# Side-chain edits in a minibinder against a Draconibacterium molybdenum cofactor carrier

The site on the molybdenum cofactor carrier from Draconibacterium posed a mixed chemical problem. Its helices exposed nonpolar side chains, while a histidine and an arginine-bearing strand lay nearby. A binder had to cover the greasy surface without stripping water from polar groups and leaving them unpaired.

Target sequence: MTKNKIQIPCQKLISGGQTGVDRAVLDACLNYSFPCGGWCPKNRKAEDGKIAAKYPLKELPEEDYAARTHRNVTDSDGTLILVSEDLTGGTLLTQQFAQKLKKPLRIVRTDTNPSHLIPWLILNNINTLNVAGPRESEWTDAYPRTYRFITELIVKIKSSASAMLP

Starting minibinder, 68 residues: LSKPVKDMTESERIDEFEKVQDVLAKIFLKYFFLFLRNGNDEKANKFKEFYRGIMKSVIKFFGLEGYS

Predicted complex (target, then binder):
Amino acid sequence: MTKNKIQIPCQKLISGGQTGVDRAVLDACLNYSFPCGGWCPKNRKAEDGKIAAKYPLKELPEEDYAARTHRNVTDSDGTLILVSEDLTGGTLLTQQFAQKLKKPLRIVRTDTNPSHLIPWLILNNINTLNVAGPRESEWTDAYPRTYRFITELIVKIKSSASAMLP
Amino acid sequence: LSKPVKDMTESERIDEFEKVQDVLAKIFLKYFFLFLRNGNDEKANKFKEFYRGIMKSVIKFFGLEGYS
Repeated sequence: MTKNKIQIPCQKLISGGQTGVDRAVLDACLNYSFPCGGWCPKNRKAEDGKIAAKYPLKELPEEDYAARTHRNVTDSDGTLILVSEDLTGGTLLTQQFAQKLKKPLRIVRTDTNPSHLIPWLILNNINTLNVAGPRESEWTDAYPRTYRFITELIVKIKSSASAMLP
Repeated sequence: LSKPVKDMTESERIDEFEKVQDVLAKIFLKYFFLFLRNGNDEKANKFKEFYRGIMKSVIKFFGLEGYS
């Protein structure tokens, strides 16, 4: 049955719940009533303490950030990495996991026009998108830059879905 | 184009690629969804594959095969 070969663009964003990029993704989704989720470490561990219960994350049995990152790549149809200038730390690890698992991967700066991602989401049949990037301590203003980017992306996704409906 | 691609830094090539992608993404969104809205899935799929080919060529032109 080929009825579902052409999918409506991305229906869910996931992240690890960390400060910076991860948290901005979840806040943007919640504020725009866009489905979100993802895996976080045991005890909802993050740089700023315990991740608030309002974020719809599942806990891994480990406190290990790498295990959480691997699981989010695994449980998504593709991964978007947001960077300021270069790949470092956990962001590089996310890239390595996505490449090893042969999952669609896109690395962009937050000043990229988010609408450029819509064709990529469609071409790769991405329904659940994992979003990764630096924690706030690694990139000052990761949160507000990501929040703006993801908010604009969500708006573009929603308008694209409306254009597909009769 | 202010100068030949061979004279550009990687950052400059990325910036020019982004400008081209802005135009191509707008064209894609306009026609792909037009075909889908009209129930023409065959044309939508053909256009999708055409766009994939164009993007591959543009990425190669800017020497950005490894970046994106």

All structures and outcomes described here came from computational prediction, and none was measured in an experiment.

Each mutant was built on the best design up to that point, called the parent, and was compared with it. All edits were made in the binder, and residues of the other chain are marked as the target's.

## F28G

F28, in binder helix 1, rested against target P119 and I122. Replacing it with glycine caused a large decrease in predicted affinity, and the mutant could not be placed reliably on the target. The loss of a broad nonpolar surface was a likely cause, although glycine may also have destabilized the helix.

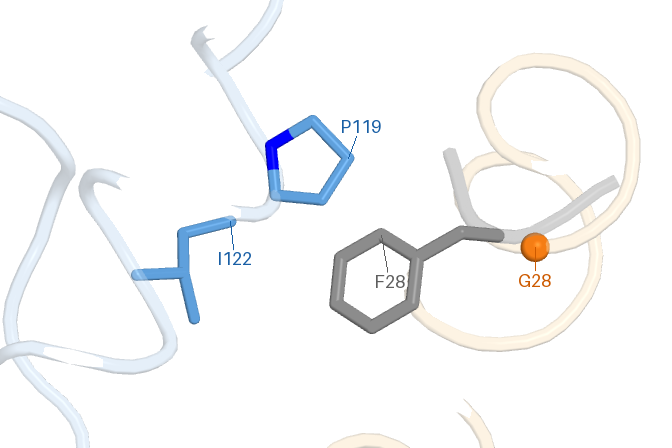
F28G laid onto the parent's pose near target P119 and I122, with the old side chain in gray, the new one in orange and target residues in blue. Only one of the repeated predictions is pictured each time, with dashes for its possible hydrogen bonds; the text follows the consensus of the predictions, so the two can differ.

## R52E

In helix 2, R52 lay along target L123 and formed a hydrogen bond to its backbone. Glutamate at this position had a negative predicted effect. E52 only grazed the leucine, probably because it was shorter and, unlike arginine, could not donate a hydrogen bond to a backbone carbonyl.

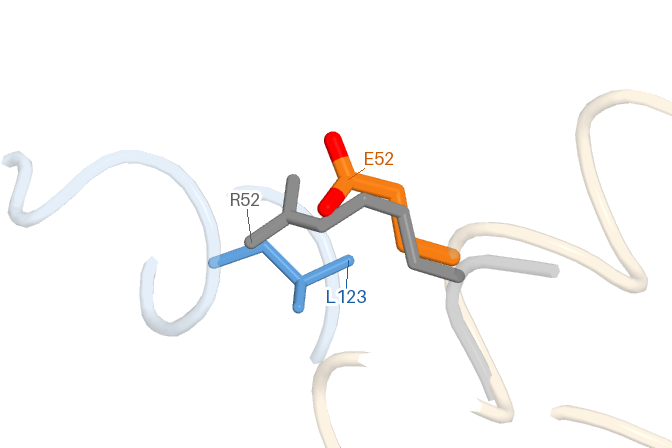
R52E beside target L123.

## F32L, K48R and R52Y

This mutant altered F32, which contacted target I6 and I122, together with K48 and R52, which both met target L123, the arginine also bonding to its backbone. Predicted affinity fell sharply, and no dependable pose emerged. A smaller side chain at position 32 and removal of the arginine could both have contributed, but the effects of the edits could not be separated.

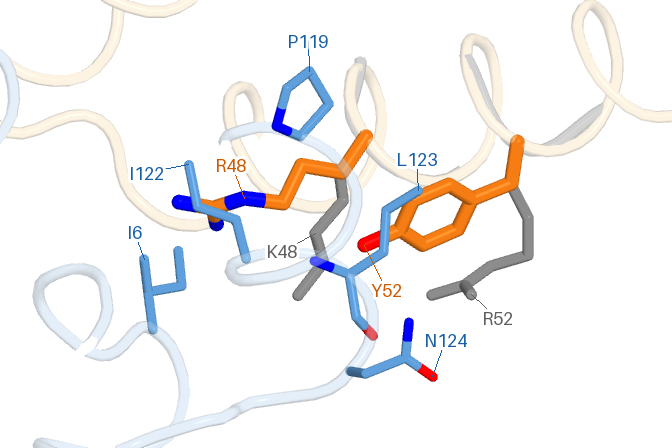
K48R and R52Y laid onto the parent's pose, with target I6, P119, I122, L123 and N124.

## D22E

D22 in helix 1 sat against target H116 and hydrogen-bonded to it. Lengthening it to glutamate left predicted affinity essentially unchanged, so the starting design remained the parent. E22 made little contact with the histidine, but binder Q21 switched its hydrogen bond from target R106 to H116. Binder A25 and Y67 also gained contact with target P119 and R106, respectively. These gains may have offset the losses.

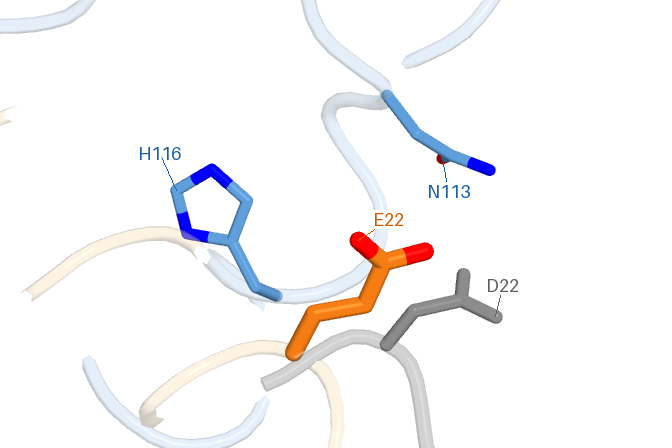
D22E with target N113 and H116.

## E18N

E18, in helix 1, touched target T112 and hydrogen-bonded to target H116. With asparagine in its place, predicted affinity increased greatly, and this mutant became the parent.

N18 bonded instead to the backbone of I107 in the target's strand. Binder E10 gained a hydrogen bond to target Q95, while binder I14 and F17 settled against target I107 and R106, respectively. A short, neutral amide can both donate and accept hydrogen bonds, which plausibly suited the exposed backbone and drew this end of the helix toward the strand.

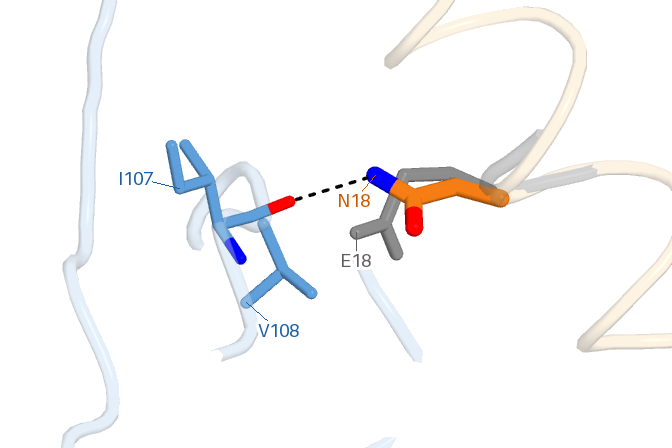
E18N with target I107 and V108, the old binder laid onto the new pose.

## F28Y, L29Y and F33R

These edits changed the nonpolar face of helix 1. F28 had covered target P119 and I122, L29 had met target S115, I118 and P119, and F33 had reached target I122, S160, A163 and M164. The predicted effect was strongly negative.

The binder shifted, leaving Y28 on target L123, Y29 on target P119 and I122, and R33 scarcely reaching target A163 and M164. New polar links joined binder D22 to target R106 and binder K48 to target N125, but binder E10, F17 and Q21 lost their interactions with target Q95 or R106. Added hydroxyls and a charge probably matched the nonpolar patch poorly, though this mutant could not assign the blame to any one edit.

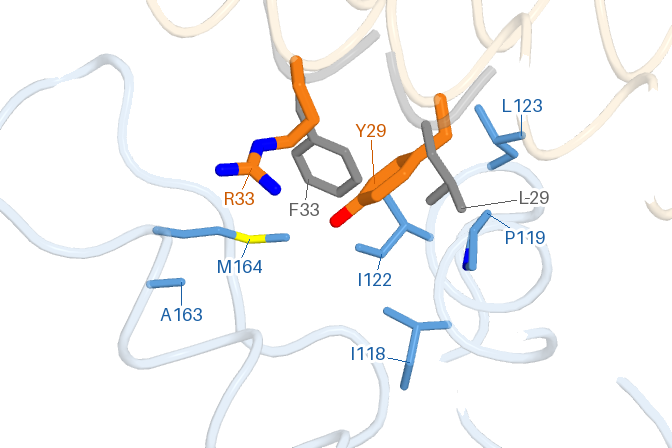
L29Y and F33R with target I118, P119, I122, L123, A163 and M164, the old binder laid onto the new pose.

## F28Y

Here the ring of F28, seated on target P119 and I122, received a hydroxyl with no accompanying edit. That was enough for a large decrease in predicted affinity. Y28 kept the proline but lost the isoleucine, binder D22 lost its hydrogen bond to target H116, and binder L29 left target S115. Together with F28G, this suggested a close-fitting site that needed nonpolar bulk and could not accommodate a polar tip.

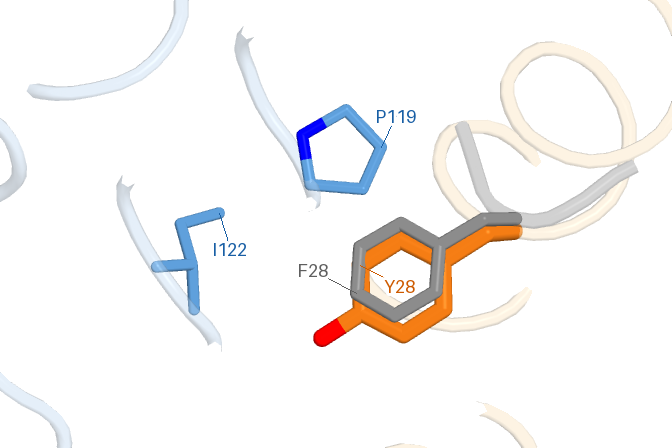
F28Y with target P119 and I122.

## K26L

K26 in helix 1 leaned on target H116 in the parent. Exchanging it for leucine made no appreciable difference to predicted affinity, and the edit was not kept. L26 merely brushed the histidine, implying that neither the lysine's contact nor its charge contributed much.

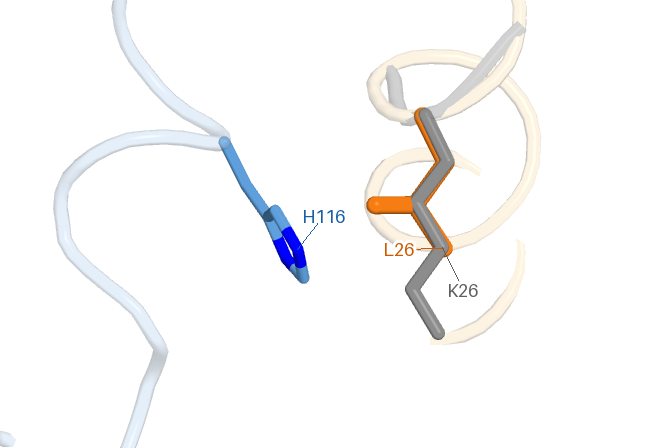
K26L beside target H116.

## D15T, A25Y and I59M

D15 formed a salt bridge with target R109, A25 fitted against target H116 and P119, and I59 in helix 2 lightly touched target R106. Editing all three decreased predicted affinity.

T15 hardly reached target R109, M59 had no consistent partner, and Y25 spread over target S115, H116 and P119. In the shifted pose, binder S11 bonded to target R109 and binder N18 and Q21 met target H116, but binder E10, I14 and F17 lost the contacts gained with E18N. The bulky tyrosine may have displaced the helix, although the missing salt bridge was also a plausible cause.

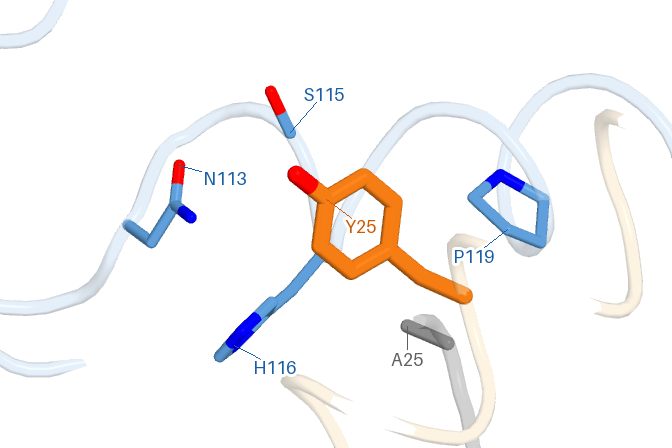
A25Y with target N113, S115, H116 and P119.

## I14L

I14, near the start of helix 1, lay against target I107. Its isomer leucine had a negative predicted effect. L14 made only glancing contact with target L87 and I107. Farther along the helix, binder D22 and K26 released target H116, while binder Q21 gained a hydrogen bond to it. Since size was conserved, the branching of isoleucine probably fitted the strand better.

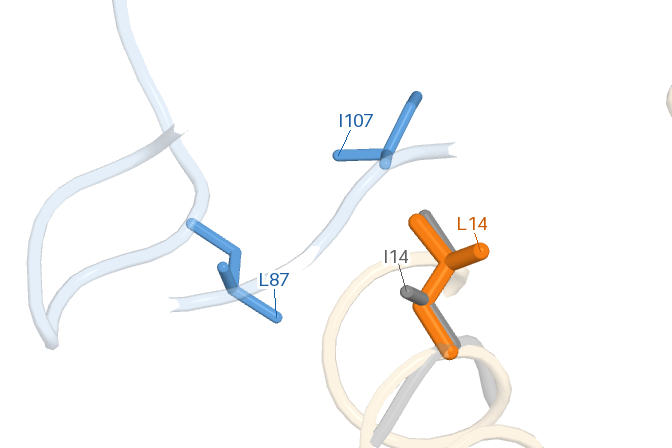
I14L with target L87 and I107.

## Y51F

From helix 2, Y51 spanned target P119 and L123. Predicted affinity dropped steeply when its hydroxyl was removed. F51 retained only the leucine contact. Binder K26 and L29 also parted from target H116 and S115, respectively, and the backbone of binder S68 lost its hydrogen bond to target R106. The hydroxyl had shown no hydrogen bond to the target, so the contacts did not fully explain the size of the effect.

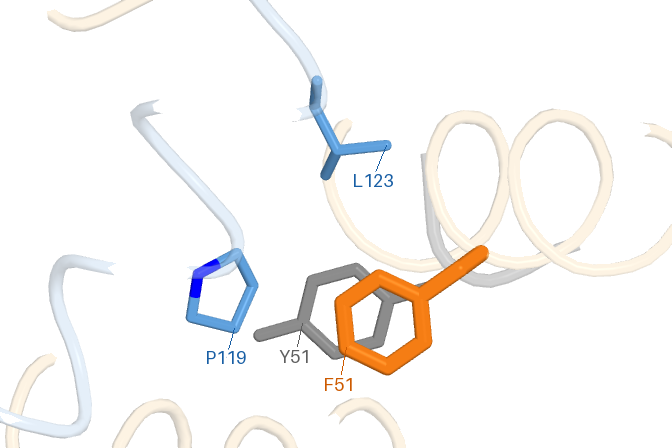
Y51F with target P119 and L123.

## Y51I

The same tyrosine, on target P119 and L123, was next replaced by isoleucine. The predicted effect was large and negative. Like phenylalanine, I51 held the leucine but not the proline. Binder F28 and K48 gained interactions with target L123 and N125, whereas binder E10, N18 and A25 lost theirs with target Q95, I107 and H116. Hydrophobicity alone appeared insufficient here, and the full tyrosine may have helped set the binder's orientation.

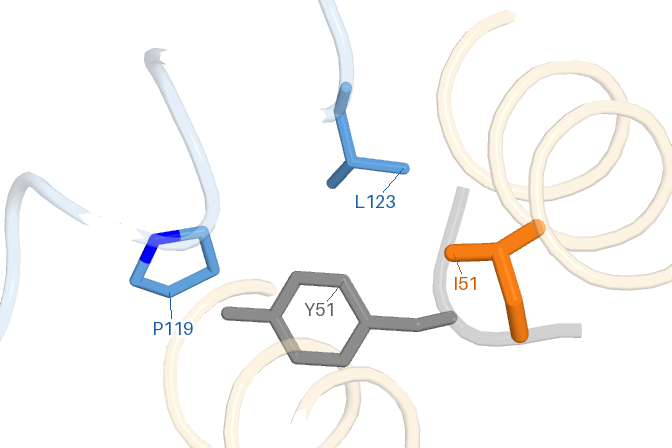
Y51I with target P119 and L123.

## Y67L

Y67, in the binder's terminal loop, lay across target L105, R106 and I107. Leucine increased predicted affinity, and the edit joined E18N in the new parent. L67 kept contact with target L105 and I107 but no longer touched the arginine. A compact aliphatic side chain may have matched these aliphatic partners better, although no added contact accounted for the gain.

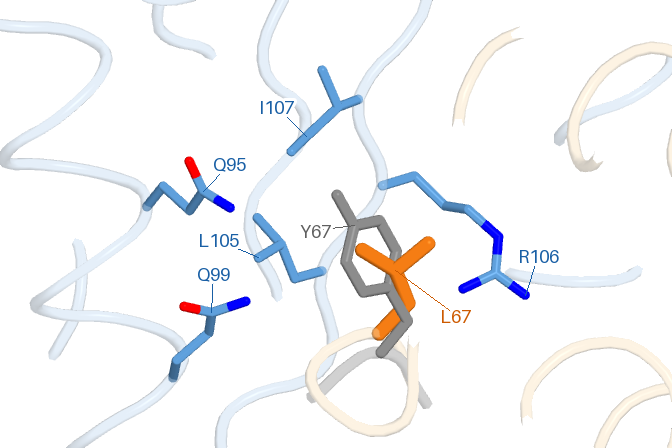
Y67L with target Q95, Q99, L105, R106 and I107.

## L36G

Near the end of helix 1, L36 contacted target I6 and M164. Predicted affinity decreased when it was cut back to glycine. G36 had no lasting contact with the target, and binder N45 and D22 no longer rested on target I6 and H116, respectively. The leucine probably covered the edge of the nonpolar patch, and glycine may also have loosened the helix.

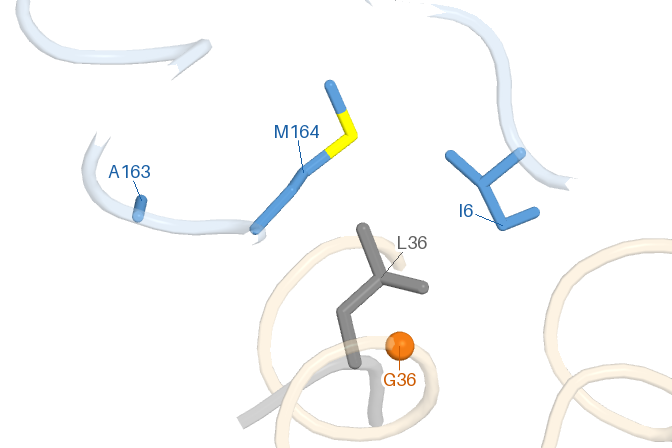
L36G with target I6, A163 and M164.

## N18I, D22E and S68N

Each of these positions made hydrogen bonds in the parent: N18 to the backbone of target I107, D22 to target H116, and S68, through its own backbone, to target R106 and W120. The combined predicted effect was strongly negative, and the pose was too uncertain for contacts to be assigned. N18I was a reasonable suspect, because an isoleucine side chain cannot hydrogen-bond and D22E had been neutral in an earlier parent. Neither N18I nor S68N was tested alone, however.

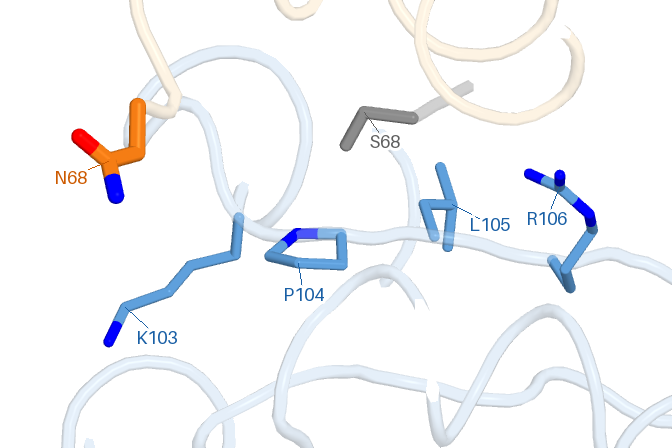
S68N laid onto the parent's pose, with target K103, P104, L105 and R106.

## Q21D, D22Q and D41Y

Q21 hydrogen-bonded to target R106, D22 bonded to target H116, and D41 in helix 2 only skimmed target I6. Together, these edits had a positive predicted effect, and all were carried into the next parent.

D21 took over the hydrogen bond to target H116, Q22 stayed against that histidine, and Y41 reached target K3. Moving the carboxylate by one position may have improved its approach to the histidine, and the tyrosine ring offered a surface for the lysine's aliphatic stem. Their separate contributions remained unknown.

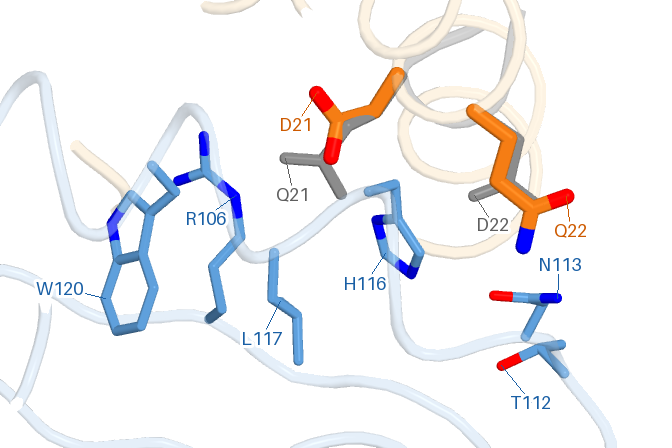
Q21D and D22Q with target R106, T112, N113, H116, L117 and W120.

## Q22H

Q22, which rested on target H116, was changed to histidine. Predicted affinity stayed about level, and the parent was retained. H22 touched target T112 and H116 and hydrogen-bonded to both target H116 and the backbone of target N113. These extra interactions brought no evident benefit, perhaps because they only repaid the cost of removing water from the polar groups.

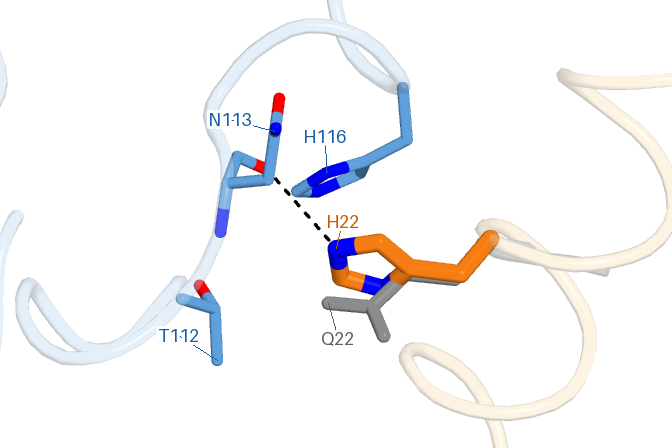
Q22H with target T112, N113 and H116.

## The best design and what the target favored

The best design carried E18N, Q21D, D22Q, D41Y and Y67L. Its predicted affinity was much higher than that of the starting design, and its interface was modelled with confidence.

Final sequence: LSKPVKDMTESERIDEFNKVDQVLAKIFLKYFFLFLRNGNYEKANKFKEFYRGIMKSVIKFFGLEGLS

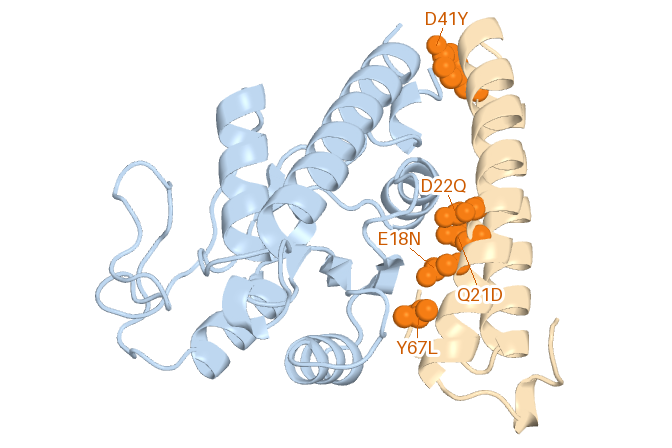
The whole final complex, with the target in pale blue, the binder in pale orange and side chains that differ from the start as orange spheres.

The predictions favored a nonpolar binder face, made of F28, L29, F32, F33 and L36, over target I6, I118, P119, I122 and M164. Single edits supported phenylalanine at 28 and leucine at 36, whereas the others were changed only in combination. Around target P119 and L123, the preferred partners were a complete tyrosine at binder position 51 and an arginine at 52 that could reach the backbone.

Along the target's strand, the predictions favored a short amide at binder position 18 to bond with the backbone, along with isoleucine at 14 and leucine at 67. The best design also kept the salt bridge from binder D15 to target R109 and a small alanine at 25, although neither was tested alone. Near target H116, binder positions 22 and 26 tolerated change, and aspartate at 21 was favored as part of a set with Q22 and Y41.

The changes to avoid, by these predictions, were glycine or added polarity on the nonpolar face, an acid at position 52, and seemingly conservative edits such as F28Y, Y51F and I14L at closely fitted positions.